A binder aimed at this site on the gastrotropin-like protein from Osmerus has to solve a problem of mixed chemistry. The strands and loops present oily side chains, including valine, phenylalanine, proline and leucine, next to charged groups and backbone atoms that need hydrogen-bond partners. Covering the oily surface means finding some way to accommodate the polar atoms too.

The target sequence: MSFTGKYQMVRKENFDEYMQLHGLNNDLVKKGIDDMWVTEINQNDDFTLTKQFKNRSWTNTFTVGEHCELTSVNGVKFMTTPTIEEGKLKIQYPLYLYTAEVNGDELIETNTIFTKKGSSICYYYSKRI

The starting design, a minibinder of 63 residues: QNFGIDLKKYELLSPPDKKMVRDTVEYYKEKIKKAKSPEERKEIEKEAKKQLKELIDLLLLKQ

Folding the sequences together gives this model.
């Protein structure tokens, strides 16, 4: 299944609770991710994942299965290995495990934080445009 | 070579987070090996110090 497409976010689930419980309420981070952003994916030989926010964009390009440098939404560079497992793209970011899957014209994404308090999941639902 | 990371902060990290930091250190070590001039090497070291500090500080938010 191809992830390629442009997706307009239509709903966030558990976002405010997720941000508050895990200390991600920094004003800069909140301004950057308060939008109902657009996700653009180009999946060819490489995987290019772009988030278009109201006042900036954030792009990572990688080869699935290969160890690579990515940039977090905060601008921090780190090494990770993106994978696709059971139709889900999985990327371990510093603060959270990112997943993405496409079901028809819907893109479903999650951010999961695992802390000493337990885990918390934020869901983002986007429609192909 | 560890690019001046704060070892006290590093030791507070979980094993998977320590691995992410170590992998990032190795990435910068490889970039330095491929540097073509002393100036490029110095710029890579400067960036590595900044990025590793920011990465460790970010990882500590979930500790």

The starting binder met the site with its second and third helices. Each step introduced one or two substitutions into the current lead, meaning the best design up to that point. Every structure and binding effect described here was computed, and none was measured.

## Step 1: L61A and K62R

Near the end of helix 3, binder residues L61 and K62 both rested against the target's L95, and K62 also hydrogen-bonded to the backbone of P94. Together, L61A and K62R gave a far poorer predicted binder, with no reliable placement on the target. Alanine may have left L95 exposed, or arginine may have fitted badly, but the pair did not separate these possibilities.

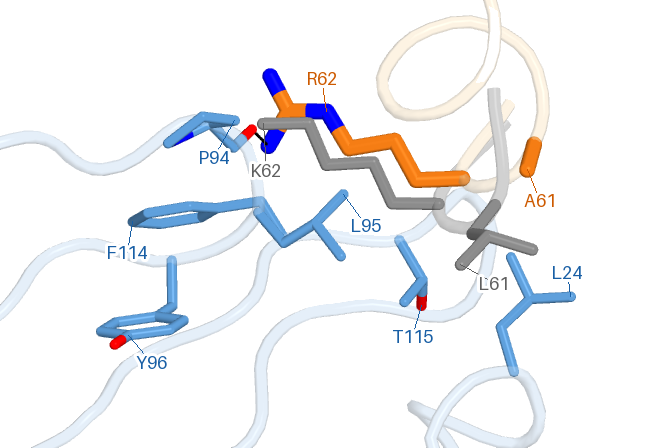
K62R and L61A near the target's P94, L95 and T115, with old side chains in gray, new ones in orange and target residues in blue. The close-ups each come from a single predicted structure, whose polar contacts are dashed; a bond that most other predictions lack is treated as absent in the text.

## Step 2: D23I and E54G

D23I replaced a helix 2 aspartate that touched the target's H67 and M79, while E54G removed a helix 3 side chain lying against V76. The calculation strongly disfavored the pair and could not position the binder with confidence. Glycine tends to destabilize helices and offers V76 no side chain, although the branched isoleucine could also have been responsible.

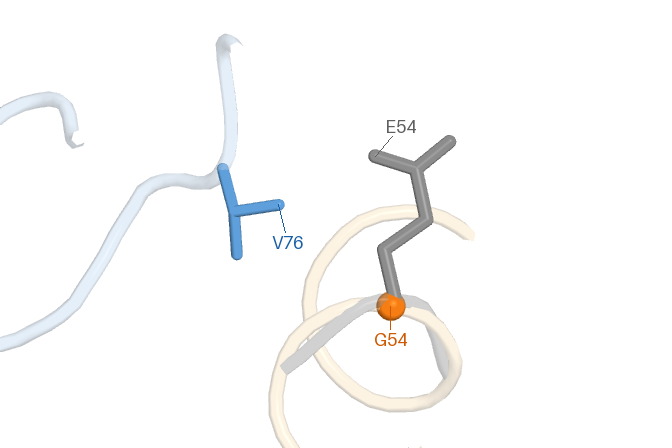
E54G beside the target's V76, with the variant overlaid on the lead's pose.

## Step 3: K62N

K62N changed only the lysine that contacted the target's L95 and the P94 backbone. The result was far inferior by the score, and no dependable complex emerged. Asparagine can donate hydrogen bonds, but it is probably too short to do so here while also covering a leucine.

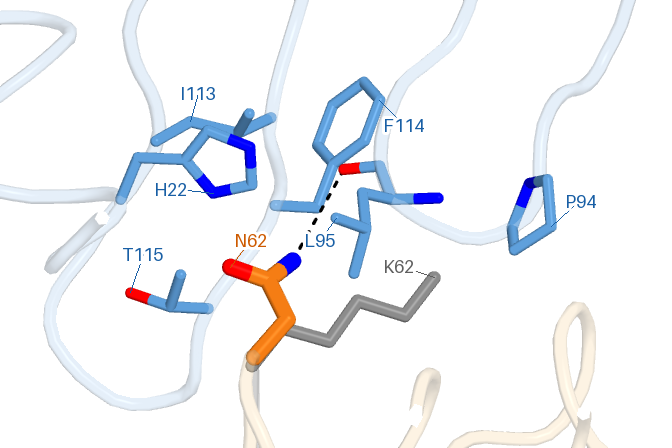
K62N among the target's P94, L95, F114 and T115.

## Step 4: Y27R

The binder's Y27, on helix 2, lay against the target's M79 and E69 and hydrogen-bonded to the latter. With Y27R, the modelled interaction became much weaker and the binding position uncertain. Arginine might seem a natural partner for a glutamate, but its flexible, charged side chain was probably a poor replacement for the ring covering M79.

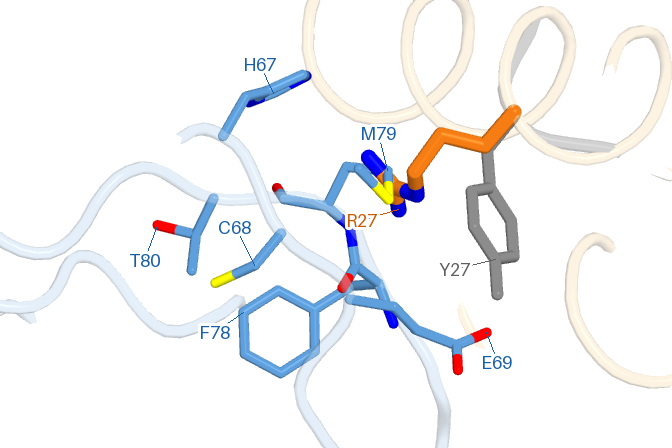
Y27R overlaid on the lead's pose, near the target's H67, E69 and M79.

## Step 5: D23S

D23S put a small, neutral side chain in place of the aspartate that touched the target's H67 and M79. This was a better predicted binder, and it became the current lead. The serine only grazed those two residues, so extra contact did not explain the gain. It may have relieved crowding, or spared the complex a negative charge next to a methionine and not far from the target's E69.

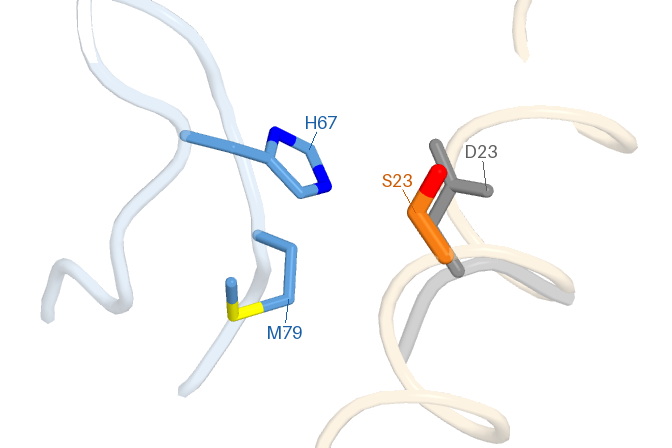
D23S beside the target's H67 and M79.

## Step 6: L58M

On helix 3, L58 sat against the target's V76, P94 and L95. Swapping it for methionine, L58M, was heavily disfavored by the calculation. M58 kept P94 and L95 but reached toward F114 in place of V76, and the binder's L61 lost its contact with L95. Both side chains are hydrophobic, so shape was the likely issue: the branched leucine seemed better suited to bridging the strand and the loop.

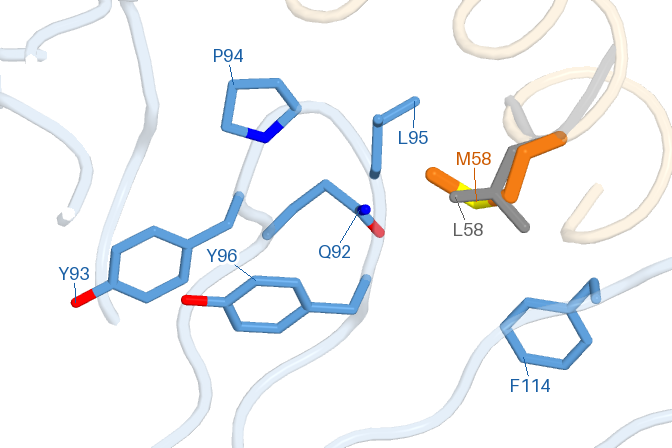
L58M near the target's P94, L95 and F114, with the old binder overlaid on the new pose.

## Step 7: D17E and M20Q

D17E lengthened a helix 2 residue that just brushed the target's P94. M20Q replaced a methionine nestled against F78, Q92 and P94. The variant was far inferior by the score and lacked a trustworthy binding position. A polar amide against phenylalanine and proline is a plausible cause, though M20Q was not tested alone.

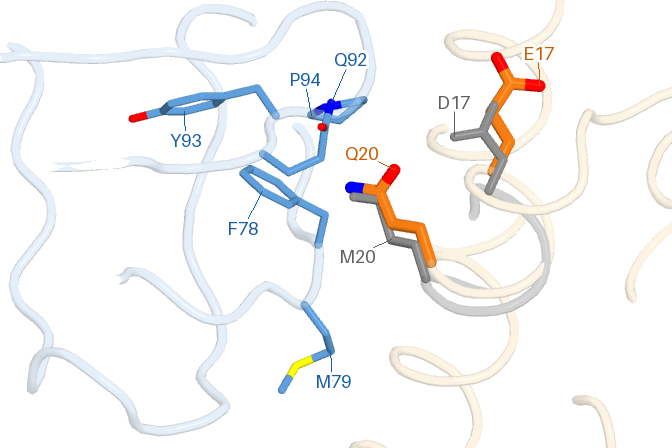
M20Q and D17E near the target's F78, Q92 and P94.

## Step 8: T24Q

The binder's T24, on helix 2, hydrogen-bonded to the backbone of the target's M79. T24Q produced a much poorer predicted binder, which the calculation could not seat reliably. That left no new contacts to explain why the longer polar side chain fared so badly in this lead.

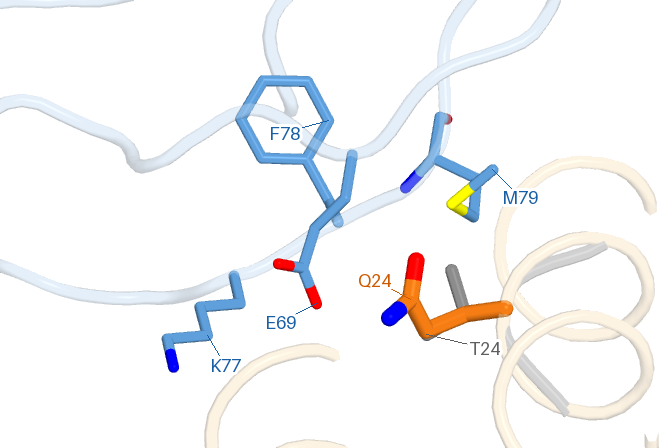
T24Q overlaid on the lead's pose, beside the target's E69, F78 and M79.

## Step 9: Y27R and L59M

Y27R again replaced the ring lying on the target's E69 and M79, this time alongside L59M, at a helix 3 leucine touching P94. The modelled interaction weakened sharply, and no convincing complex formed. Since Y27R alone had done the same to the starting design, this said little about methionine at position 59.

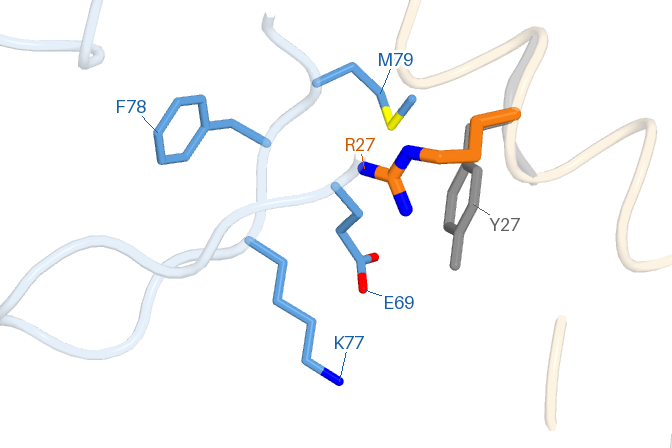
Y27R near the target's E69, F78 and M79, with the variant overlaid on the lead's pose.

## Step 10: K46A and E54K

Both substitutions fell on helix 3. K46A removed a lysine with no lasting target contact, and E54K reversed the charge of the residue lying against the target's V76. The pair was superior by the score and joined D23S in the current lead.

K54 still lay against V76, and A46 stayed clear of the target, so these contacts did not explain the improvement. Lysine's long hydrocarbon stem may suit valine, and alanine may have steadied the helix, but neither substitution can take the credit alone.

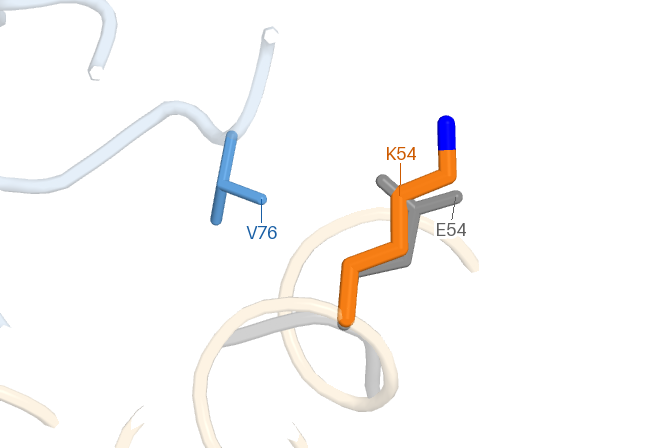
E54K beside the target's V76.

## Step 11: M20W and L55Q

The binder's M20 and L55 both touched the target's F78 and P94, with M20 also reaching Q92 and L55 reaching V76. The calculation strongly disfavored M20W with L55Q and left the binder's placement unresolved. Tryptophan could have overfilled the shared space, while glutamine would have brought polar atoms into an oily patch. Either might have been enough.

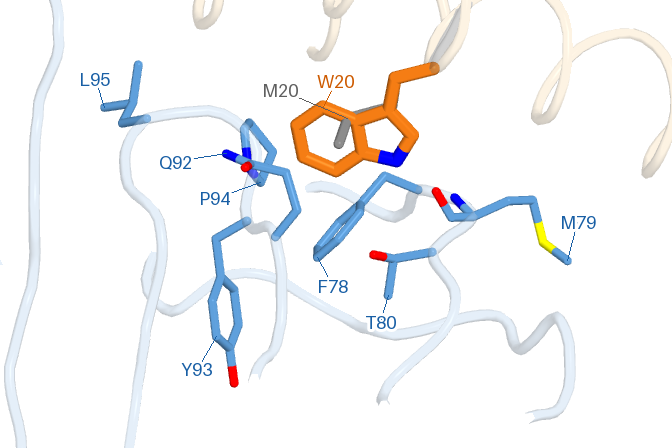
M20W overlaid on the lead's pose, near the target's F78, Q92 and P94.

## Step 12: T24Q

T24Q was tried in the lead that now carried K46A and E54K, where the threonine still bonded to the target's M79 backbone. Predicted binding was essentially unchanged, and the lead kept its threonine.

Q24 preserved the backbone bond, added a hydrogen bond to E69 and touched F78, while the binder's S23 settled against M79. However, the binder's K62 lost its contact with the target's T115 and its backbone hydrogen bond to K116. The gains and losses may have cancelled, though the contacts did not explain the contrast with step 8.

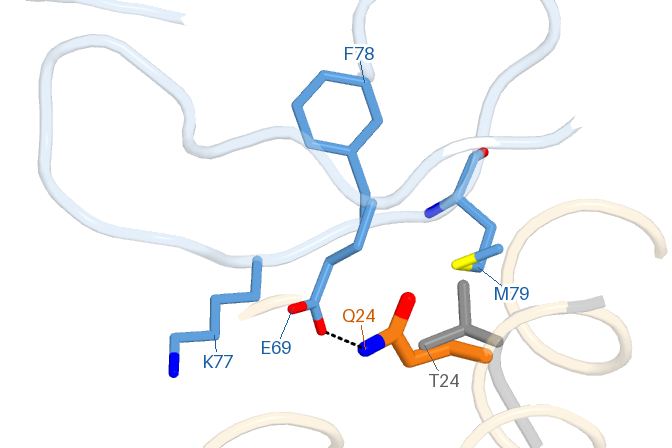
T24Q among the target's E69, K77, F78 and M79.

## Step 13: Y27M

Y27M exchanged the ring resting on the target's E69 and M79 for a flexible hydrophobic chain. The design was a poorer predicted binder. M27 touched the same two residues, and there were even new contacts elsewhere: the binder's S23 hydrogen-bonded to H67 and touched M79, and its K31 formed a salt bridge with E69. Taken with the larger loss for arginine, this suggested that hydrophobic character helped at position 27 and that tyrosine's broad, rigid ring helped more.

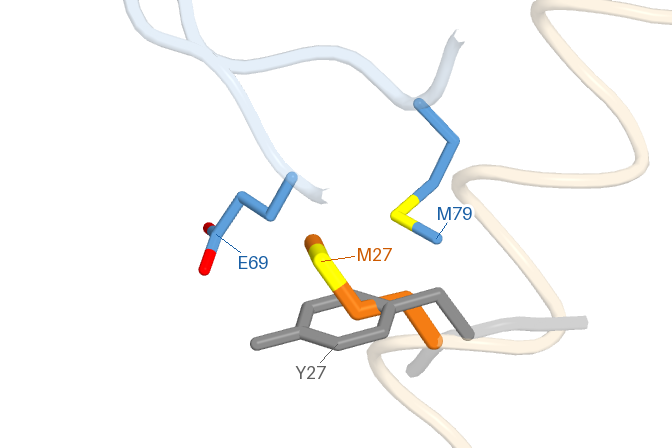
Y27M beside the target's E69 and M79.

## Step 14: L59R

L59R introduced a positive charge where the binder's leucine had touched the target's P94. The modelled interaction got far weaker, with no reliable bound arrangement. Proline offers a nonpolar ring and no countercharge, so arginine probably gave up a good fit without finding a partner.

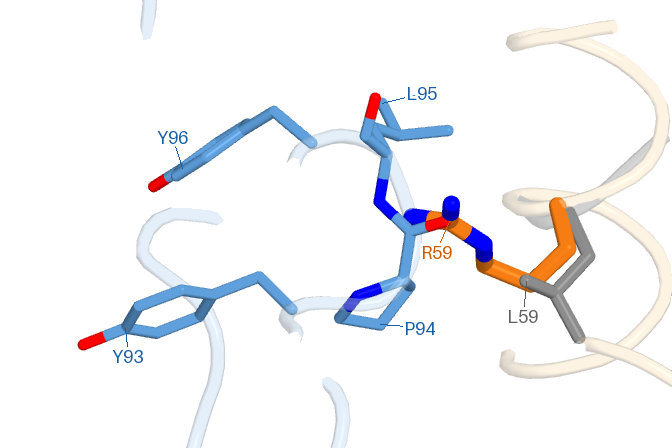
L59R overlaid on the lead's pose, near the target's Y93, P94 and L95.

## Step 15: K29E and K49R

K29E on helix 2 and K49R on helix 3 changed two binder lysines that had no persistent contact with the target. This variant was far inferior by the score. Neither new residue made steady contact either, so the interface offered no explanation. An effect on the binder's own fold or charge balance was possible.

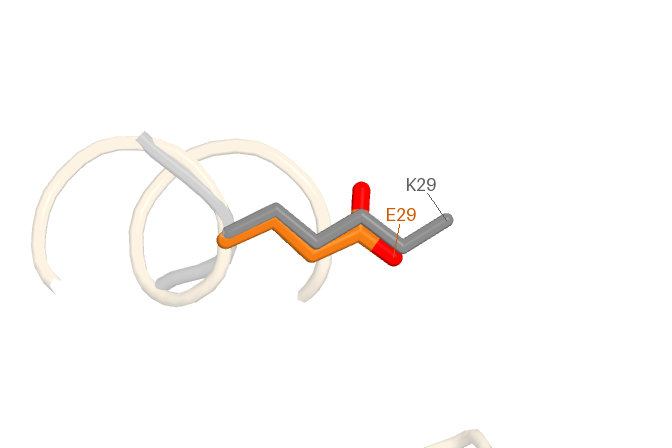
K29E, with no target residue close enough to be drawn.

## Step 16: T24Q and E45I

T24Q, at the threonine bonded to the target's M79 backbone, was combined with E45I, at a helix 3 position with no steady target contact. The calculation rated the pair about level with the current lead, which stayed in place. Q24 again bonded to E69 and the M79 backbone and touched F78, and the binder's S23 met M79. I45 remained off the interface and apparently added little.

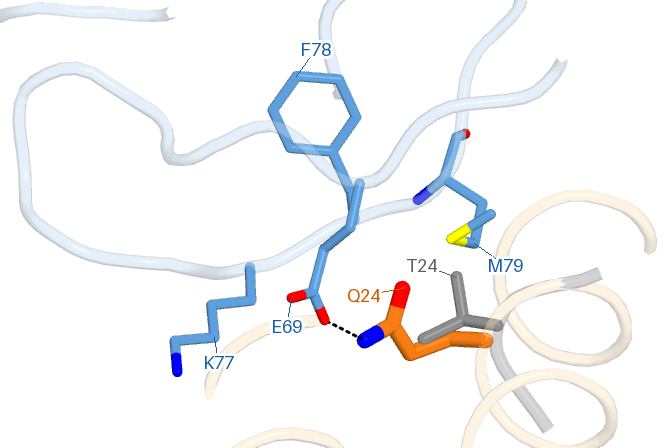
T24Q with the target's E69, F78 and M79 nearby.

## Step 17: Q1S and T24Q

Q1S altered the binder's first residue, in a loop with no regular target contact, while T24Q again replaced the partner of the target's M79 backbone. The modelled interaction was about as strong as before, and neither substitution was kept. S1 stayed out of contact and Q24 made the same interactions as in step 16, but the binder's M20 lost touch with Q92. Once more, an extra hydrogen bond brought no net predicted benefit.

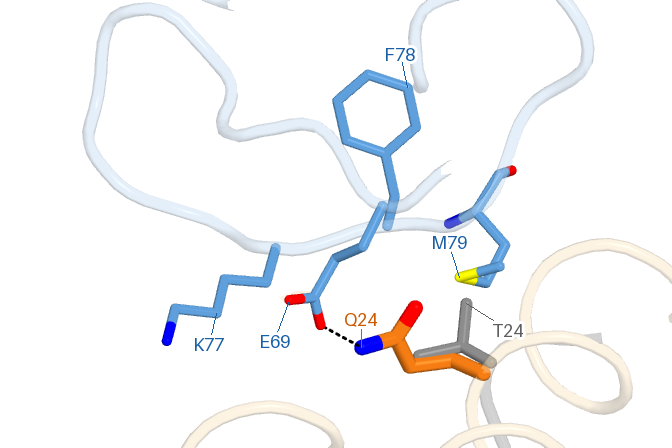
T24Q facing the target's E69, K77, F78 and M79.

## Step 18: T24Y

T24Y placed a large aromatic side chain where threonine had bonded to the target's M79 backbone. It made a far poorer predicted binder, with no settled position on the target. Flexible glutamine had been able to keep that bond in this lead, whereas a rigid ring probably could neither fit the space nor point its hydroxyl at the backbone.

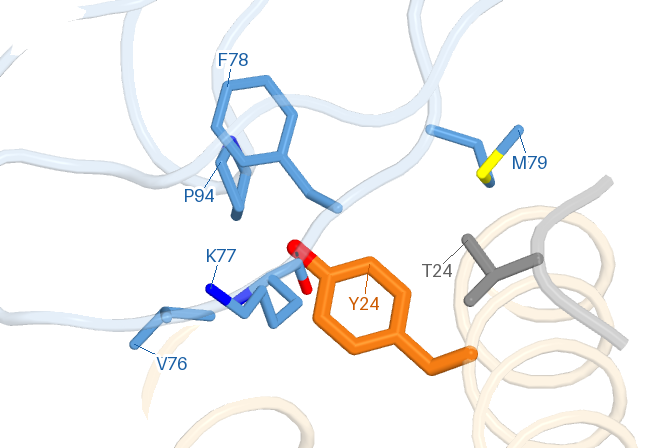
T24Y overlaid on the lead's pose, near the target's K77, F78 and M79.

## Step 19: L55A

L55A trimmed the helix 3 leucine that contacted the target's V76, F78 and P94. The calculation disfavored it by a wide margin. A55 made only glancing contact with V76 and K77, and the binder's K62 lost its contact with T115. The smaller side chain probably left a gap in the hydrophobic patch. Along with step 11, this suggested that position 55 needed nonpolar bulk.

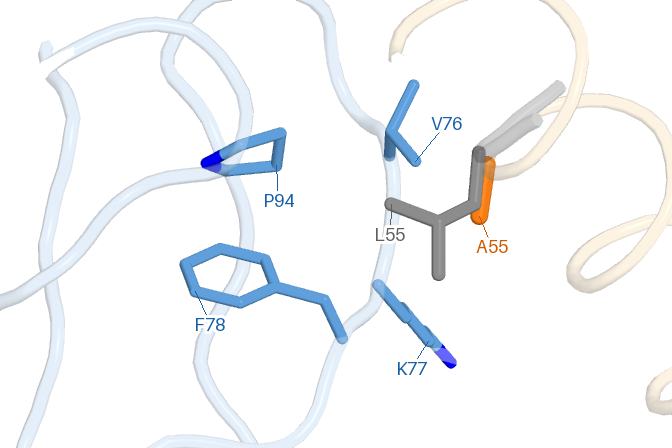
L55A near the target's V76, K77, F78 and P94.

## The resulting design

The best design came from step 10 and carried D23S, K46A and E54K. It was far superior to the start by the score, and its interface was predicted with confidence.

Its sequence: QNFGIDLKKYELLSPPDKKMVRSTVEYYKEKIKKAKSPEERKEIEAEAKKQLKKLIDLLLLKQ

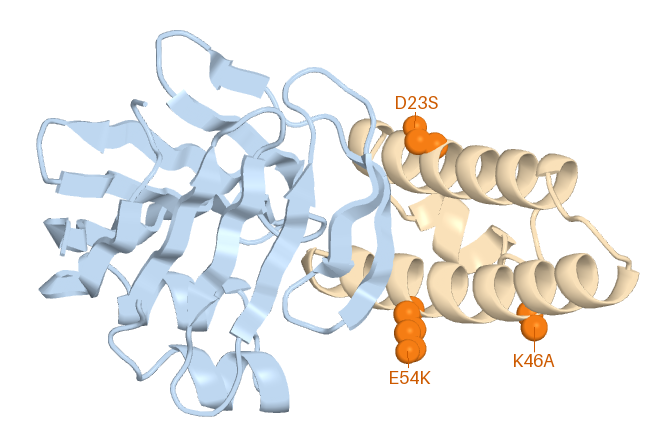
The whole final complex, with the target in pale blue, the binder in pale orange and side chains that differ from the start as orange spheres.

## What this target wants

The predictions favor close hydrophobic cover over the target's V76, F78, P94 and L95. Binder residues L55, L58 and L59 supplied much of it, and single substitutions argued against shrinking the first, reshaping the second or charging the third. M20 and L61 completed the cover, although they were only changed in pairs.

Around that patch, the calculations favor tyrosine at binder position 27, against the target's E69 and M79, and a small neutral serine over aspartate at 23. Position 24 appears to need a side chain that can hydrogen-bond to the M79 backbone: threonine served, glutamine at best matched it, and tyrosine was strongly disfavored. Lysine is favored at 62, where it bonded to the P94 backbone, touched L95 and T115, and made a backbone hydrogen bond with K116.

K54 against the target's V76 was favored in combination with A46. The final model also held the target's K77 through a salt bridge from the binder's E47 and a hydrogen bond from Q51 to its backbone, though neither binder position was varied.

The predictions argue against arginine at 27 or 59, a short amide at 62, and gaps in the oily patch. They also caution against assuming that extra polar contacts will help, or that substitutions away from the interface will be harmless.